Stepwise changes to a minibinder against a Dickeya C39 peptidase domain protein

The target is a cysteine peptidase family C39 domain-containing protein from Dickeya.

Target sequence: MNTKFYRNKTMSSIPYISQNWLKNYDVNRKDMKELFGMIQYWSDRSCGLACLLMALKGLKNTEIKMHDIFNAAIRIGAYSQNGWIHYKLAELSTSFGLPSQALKIPLGDVLDLVNKGAVFIASIRHKFPVNAGKGGHLVLVYKYKEHAGKKYIFFRDPSRWGETHNCITIDRFNASYSSNGIILGIYH

Starting binder: MKKPKFVRMAESTYREMKALYERAKRENPEDRAYLEVGGKRFTFEEMEMLIKAYEGDVELERQWKQ

A model of the two together, with the target as the first chain:
Amino acid sequence: MNTKFYRNKTMSSIPYISQNWLKNYDVNRKDMKELFGMIQYWSDRSCGLACLLMALKGLKNTEIKMHDIFNAAIRIGAYSQNGWIHYKLAELSTSFGLPSQALKIPLGDVLDLVNKGAVFIASIRHKFPVNAGKGGHLVLVYKYKEHAGKKYIFFRDPSRWGETHNCITIDRFNASYSSNGIILGIYH
Amino acid sequence: MKKPKFVRMAESTYREMKALYERAKRENPEDRAYLEVGGKRFTFEEMEMLIKAYEGDVELERQWKQ
């Protein structure tokens, strides 16, 4: 089987996009107050959508917005009582021109693919700063480096903590990693 | 599945907002200060976000009733 990768190994930046739909808005406006719950509800559930949007903007240079990804994902039935369905998000990404696959995969294999130009939406069991919440969370892995004998993973975490943190050791990442996610930027 | 409680804007408010948004977008795509709906001010981006959230939420409800 011949596998080709999207060529971005030297590309060092994936744009940061918060899962908070209101990040750039004045959320304290009284005339927005009664609608805050609707937007906050979906913002709290948008870590996977934010990861997808960051990948699309970084690799395809698209102008798609968070609420457009949301509508497209809902239209294809990607949201269930258990949250976003990974393989449907991969199908959506592929339809936007970024070949993607949902899979169960060991971290070492993820890092090999990332070194070849893929990016990976990783499912983690808990957020990095100390299990700040229950349930799963999604982060976008885009780079791996060795320095002085240690291995480091670079990621975008669309939660608030991720606004100022983008790198941890492979051991710290692996302690939280659920062994599944969405690989993006591969060709067959 | 039962959705958590939150206030979704009234359908009549949605219809007014969408009609105004679409007209302004069509007639003045470069002049986007803000628009008023029900005596409240919204930017184009705020209206787009609210419209799209409403539409997705309603569509999800439709899907779950089937």

All structures and effects described here are predicted, and none rests on a binding measurement.

Step 1. With P4V, K40F, M49S and L60A in place, the binder is predicted to fall far short of the starting design. In that design, binder M49 and L60 of helix 2 cover hydrophobic target residues, including W21, L22, W42 and I74, while loop residue P4 meets target Y41 and K40 of strand 2 meets target D31. The variant cannot be placed reliably. Shrinking two hydrophobic side chains together may be responsible, but no swap is isolated.

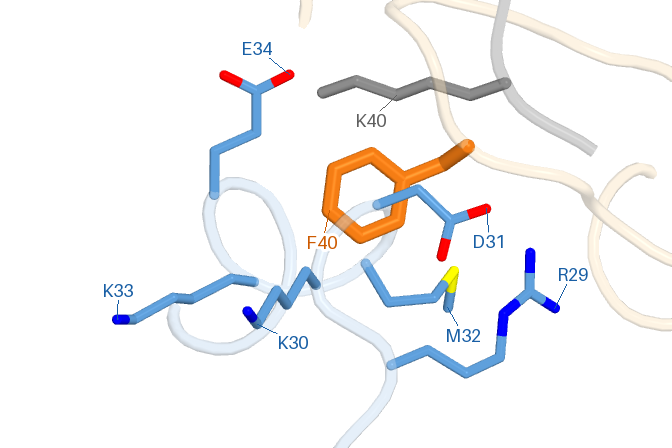
K40F laid onto the starting pose near target R29, D31 and M32, with the old side chain gray, the new one orange and target residues blue. Throughout, dashed lines are the polar contacts of just the one model drawn; only those that persist from model to model count as bonds in the text.

Step 2. With A53L in helix 2, the binder is predicted to bind the target better. Alanine reaches only target W21 and M38, whereas leucine also reaches I39, W42 and F70, apparently filling a hydrophobic pocket. Elsewhere, binder V37 gains target M32 and binder G38 forms a backbone hydrogen bond to target R29, although some other contacts lapse. This variant becomes the running best.

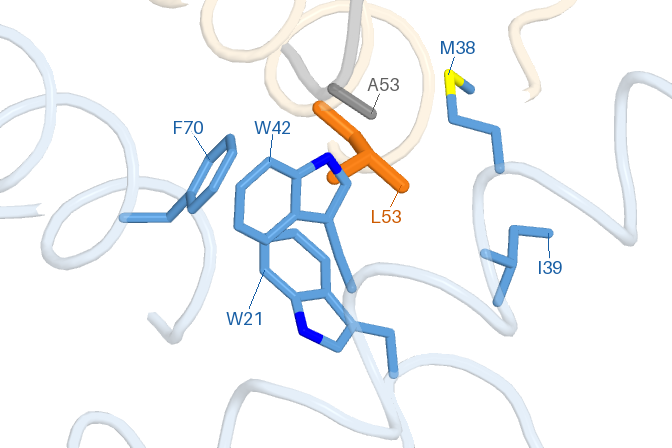
A53L among target W21, M38, I39, W42 and F70.

Step 3. V7Y, in the binder's N-terminal loop, seems not to matter for predicted binding. Valine lies against target E34 and G37. In a shifted pose, tyrosine meets target Y41 and forms backbone hydrogen bonds with G37 and M38. Binder M9 and V37 lose their hydrophobic contacts, which may offset the gain, and the swap is not kept.

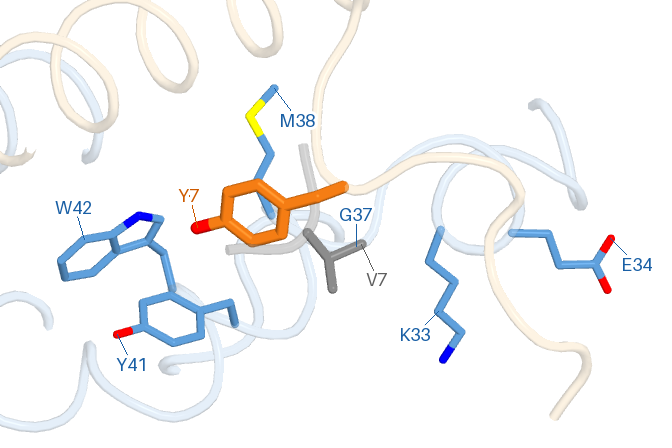
V7Y beside target G37, M38 and Y41.

Step 4. With V7P, N28G, K40F and D57T, the binder is predicted to outbind the running best. Lysine at binder position 40 meets only target M32, while phenylalanine also reaches R29 and F36, a largely nonpolar patch suited to a ring. Binder P7 meets target Y41 instead of E34 and G37, T57 in helix 2 preserves the hydrogen bond to target W42, and loop position 28 stays off the interface. Credit cannot be divided, and all four swaps are carried forward.

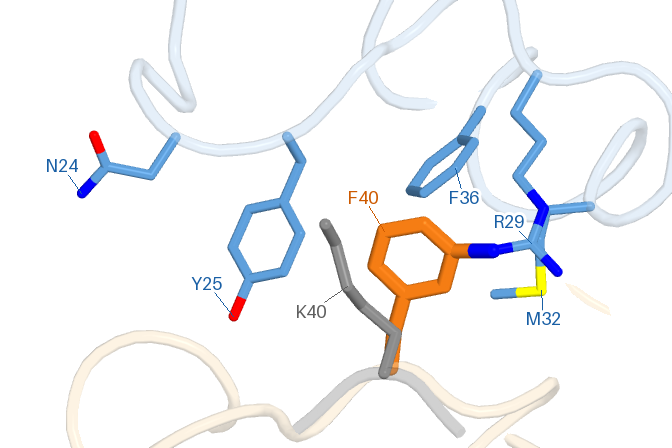
K40F beside target R29, M32 and F36.

Step 5. With K52F in helix 2, the binder is expected to bind about the same. Like lysine, the ring rests against target H67 and N71. The backbone hydrogen bond to N71 disappears, while binder E48 gains a hydrogen bond to H67. The site appears to accept either side chain, and K52 stays.

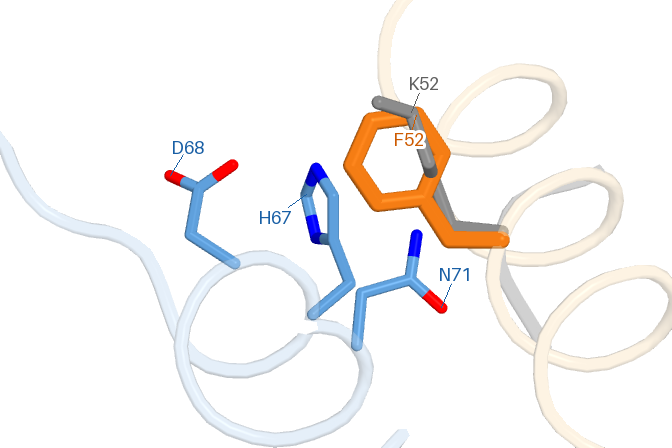
K52F beside target H67 and N71.

Step 6. The combination F6L, A10N, L53I and Q63W seems to hurt predicted binding. At the end of helix 2, tryptophan only grazes target I74, whose backbone accepts a hydrogen bond from the original glutamine. Binder I53 keeps the pocket contacts and adds target H67, loop residue L6 adds target W42, and N10 stays peripheral. The lost hydrogen bond or isoleucine's different shape may contribute, and the set is dropped.

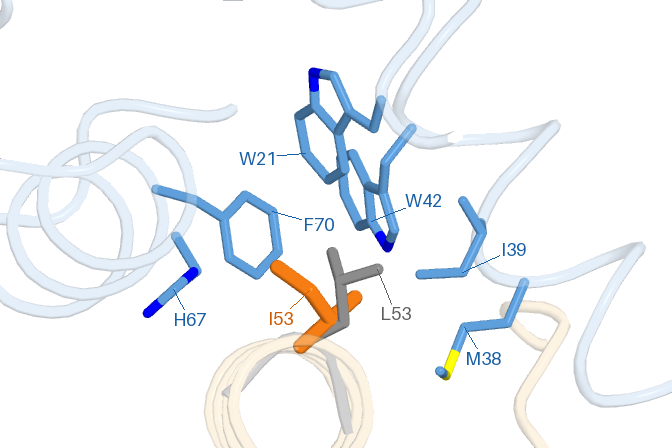
L53I among target W21, M38, I39, W42, H67 and F70.

Step 7. With A10K, F40M, E45D and M49S, the model has the binder matching the running best. Binder M40 holds target M32 and F36 but releases R29, and the shorter D45 in helix 2 loses the salt bridge to target K65. Binder S49 trades contact with target L22 for a hydrogen bond to H67, and K10 reaches target E34. Gains and losses may cancel, and nothing is kept.

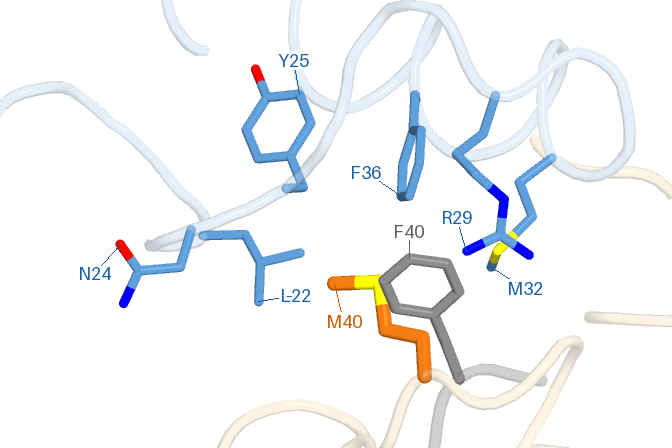
F40M near target R29, M32 and F36.

Step 8. With P7K, E46D, M49K and G56L, the binder is expected to bind worse. In helix 2, K49 only skims target W21 and L22, a nonpolar surface poorly suited to a charge. Binder L56 contacts target H67, F70, N71 and I74 more fully than glycine does, but binder K52 loses its hydrogen bond to N71. Positions 7 and 46 keep their partners. The added bulk brings no net benefit, and the set is discarded.

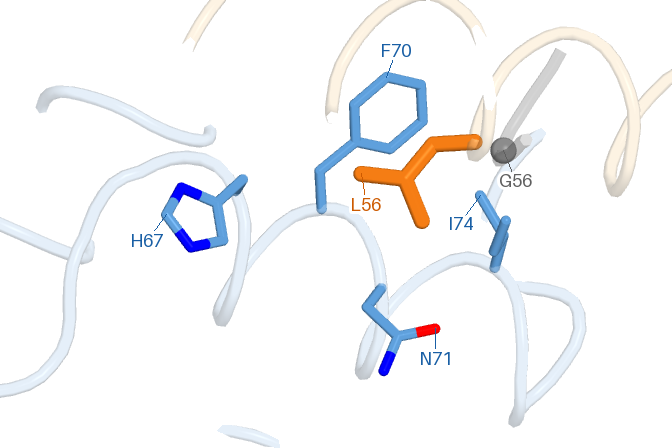
G56L against target H67, F70, N71 and I74.

Step 9. Together, R8W, E48M, K52I and L53A seem to weaken predicted binding. Binder A53 retains only target W21 and I39, vacating much of the pocket. Binder I52 adds target F70 but loses the hydrogen bond to N71, loop residue W8 settles against target M38, and M48 stays on target H67. Given step 2, the loss of leucine is a likely contributor. The running best stands.

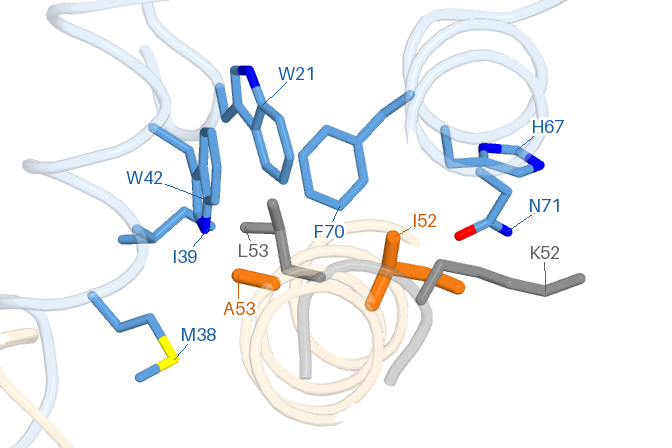
L53A and K52I near target W21, I39, H67, F70 and N71.

Step 10. With R41Y, L50V, K52L and L53A, the binder is predicted to underperform the running best. Alanine again leaves the pocket underfilled, meeting only target W21 and M38. In the same helix, V50 moves from target I39 to L35 and L52 loses target N71, while Y41 on binder strand 2 merely brushes target R29. Thinner hydrophobic packing is a reasonable explanation, and no swap is adopted.

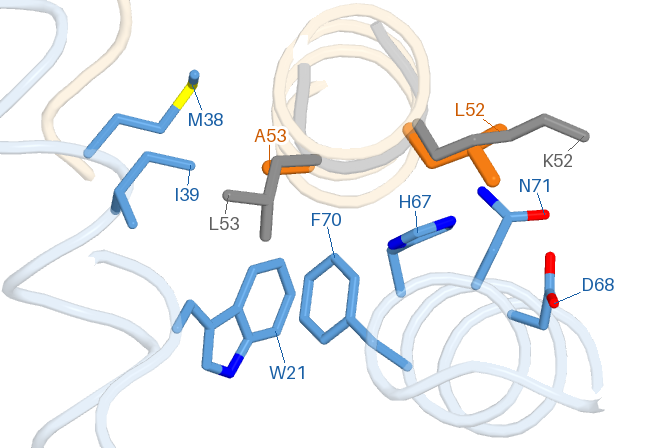
L53A and K52L near target W21, M38, H67 and N71.

Step 11. With L60Y alone, the binder is expected to bind the target worse. Tyrosine meets the same target residues as leucine: W42, I74 and Y79. Farther away, binder V37, G38 and F40 lose their links to target M32, R29 and F36, respectively. The larger ring may disturb how the binder sits, although the local contacts do not explain the decline. L60 stays.

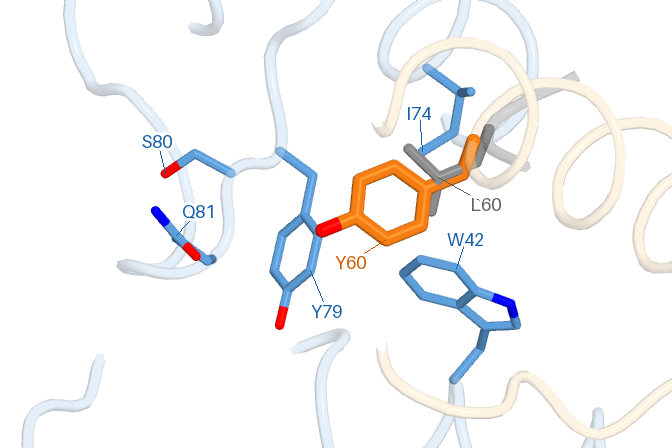
L60Y beside target W42, I74 and Y79.

Step 12. V37I, F40M, E46D and E48R together seem to leave predicted binding about unchanged. Binder I37 on strand 1 still meets target M32, and R48 still meets target H67 despite its reversed charge. Binder M40 keeps only target F36, and D46 eases away from target L22. These positions appear tolerant, but the set is not retained.

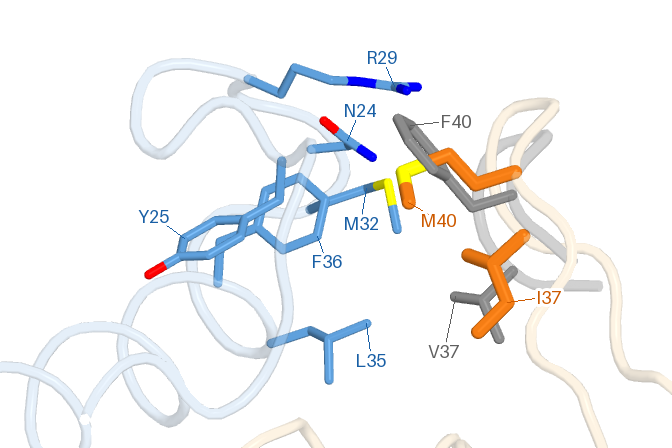
F40M and V37I near target M32 and F36.

Step 13. With R41A, L53I, Y54I and E55D, the binder is predicted to trail the running best by a wide margin. Binder I53 loses target F70, while I54 gains contact with target L35 and M38. Binder A41 takes over from G38 in hydrogen bonding to target R29, and D55 remains marginal. Adjacent β-branched residues may suit helix 2 poorly, but the contacts do not account for so large a drop. The set is dropped.

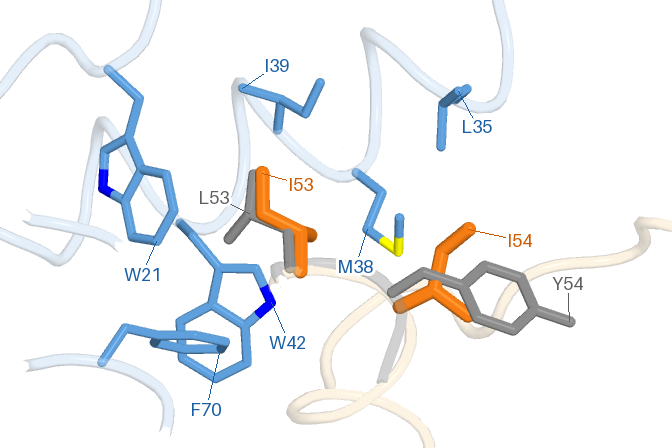
L53I and Y54I near target L35, M38, W42 and F70.

Step 14. With E46F, E48D, L53K and L60I, all in helix 2, the binder is expected to bind far worse. Binder K53 keeps only target W42, and positions 46, 48 and 60 lose steady contact with the target. The cost of burying a charge in the hydrophobic pocket probably helps to dislodge the helix, although lysine is not tested alone. None is kept.

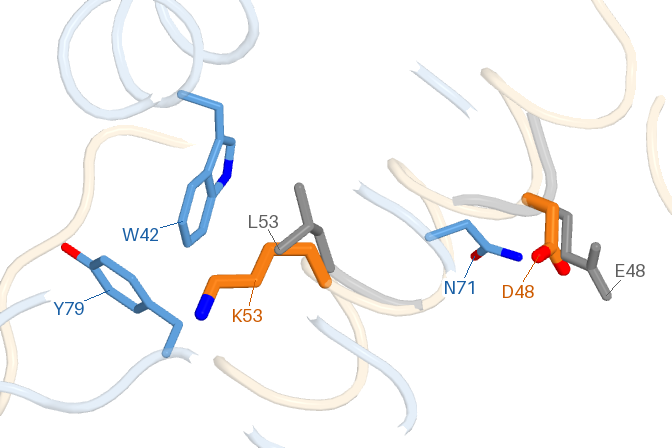
L53K and E48D near target W42, N71 and Y79, with the old binder laid onto the new pose.

Step 15. A10K on its own seems to have little effect on predicted binding. Lysine extends from the binder's loop to target E34, which alanine scarcely reaches. The charges are complementary, but no salt bridge appears, and A10 stays.

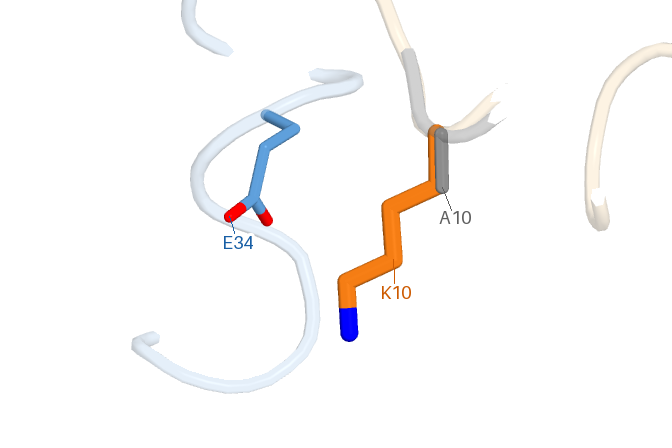
A10K beside target E34.

Step 16. With L60A, the binder is predicted to match the running best. Alanine keeps target I74 but gives up W42 and Y79. Binder F6 now reaches Y79, which may compensate. In this background, position 60 tolerates shrinking better than the enlargement of step 11. The running best keeps leucine.

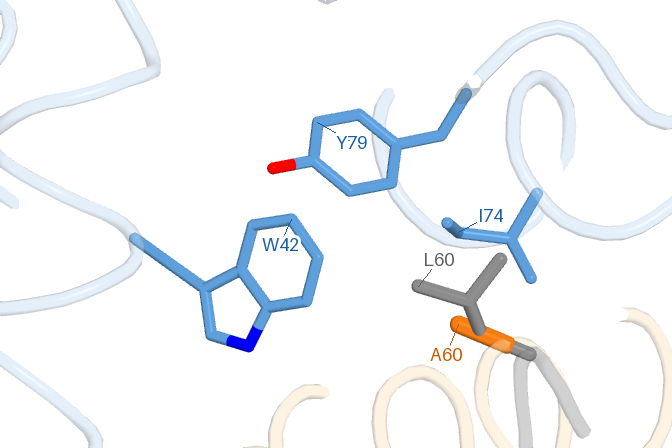
L60A near target W42, I74 and Y79.

Step 17. With F6W, F40R, L53I and E59V, the binder is predicted to bind the target less well. Binder R40 leaves the patch formed by target R29, M32 and F36 and hydrogen bonds to the backbone of D31, while I53 again misses target F70. Binder W6 adds target W42, and V59 in helix 2 stays on target I74. Poorer hydrophobic coverage may outweigh the gains, and the set is discarded.

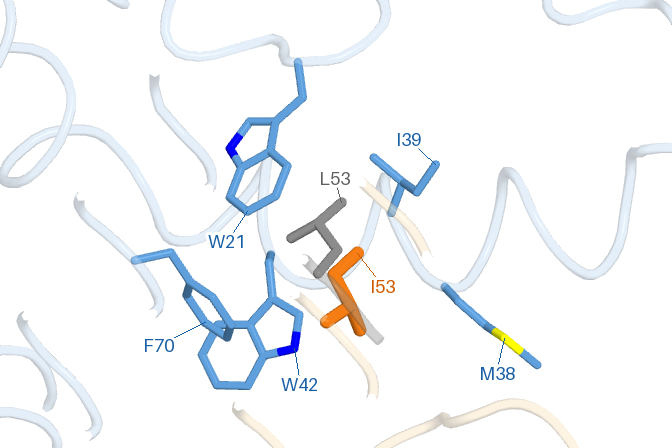
L53I near target W21, M38, I39, W42 and F70.

Step 18. F6K, R8G, E48K and L60I together seem to hurt predicted binding. Binder K6 loses the contact that phenylalanine makes with target Y41, and K48 draws back from target H67. Binder G8 touches the target only lightly, and I60 preserves leucine's partners. Removing the loop's aromatic ring is one possible cause, and the running best stands.

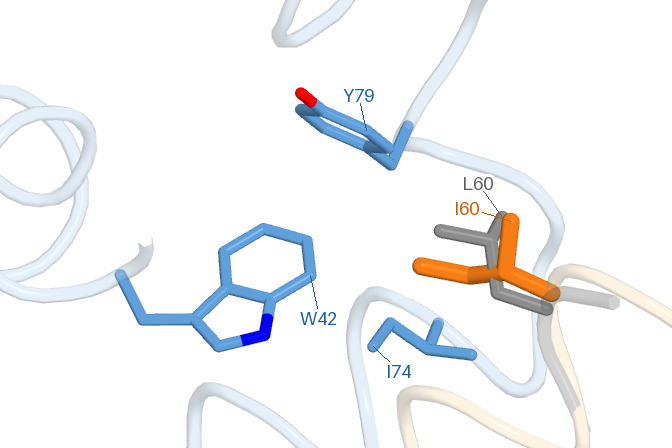
L60I beside target W42, I74 and Y79.

The best design overall comes from step 4. It carries V7P, N28G, K40F, A53L and D57T, has a confidently modelled interface and is predicted to bind better than the start.

Final binder: MKKPKFPRMAESTYREMKALYERAKREGPEDRAYLEVGGFRFTFEEMEMLIKLYEGTVELERQWKQ

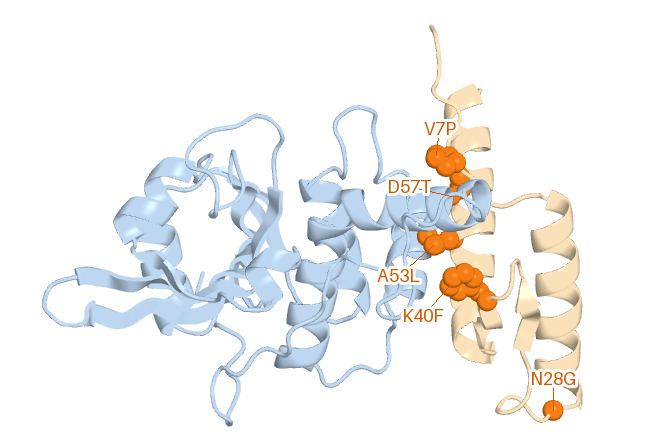
The final complex, with the target pale blue, the binder pale orange and side chains that differ from the start shown as orange spheres.

The predictions most clearly favor leucine at binder position 53, filling the pocket of target W21, M38, I39, W42 and F70. Every variant that replaces it with alanine, isoleucine or lysine fares worse, though always alongside other swaps. With less certainty, they favor phenylalanine or methionine at position 40 near target M32 and F36, and a hydrophobic residue such as F6 against target Y41. Position 60, facing target W42, I74 and Y79, accepts leucine or alanine, while tyrosine is disfavored.

Around this core, the best model has binder M9, F42, M49, L50 and W64 covering further target surface, with hydrogen bonds from binder T57 to target W42 and from binder Q63 to the backbone of target I74. Binder positions 10 and 52 tolerate the single swaps tried without a predicted gain. The predictions argue for keeping charges off the hydrophobic patches, and against assuming that an added contact will improve binding.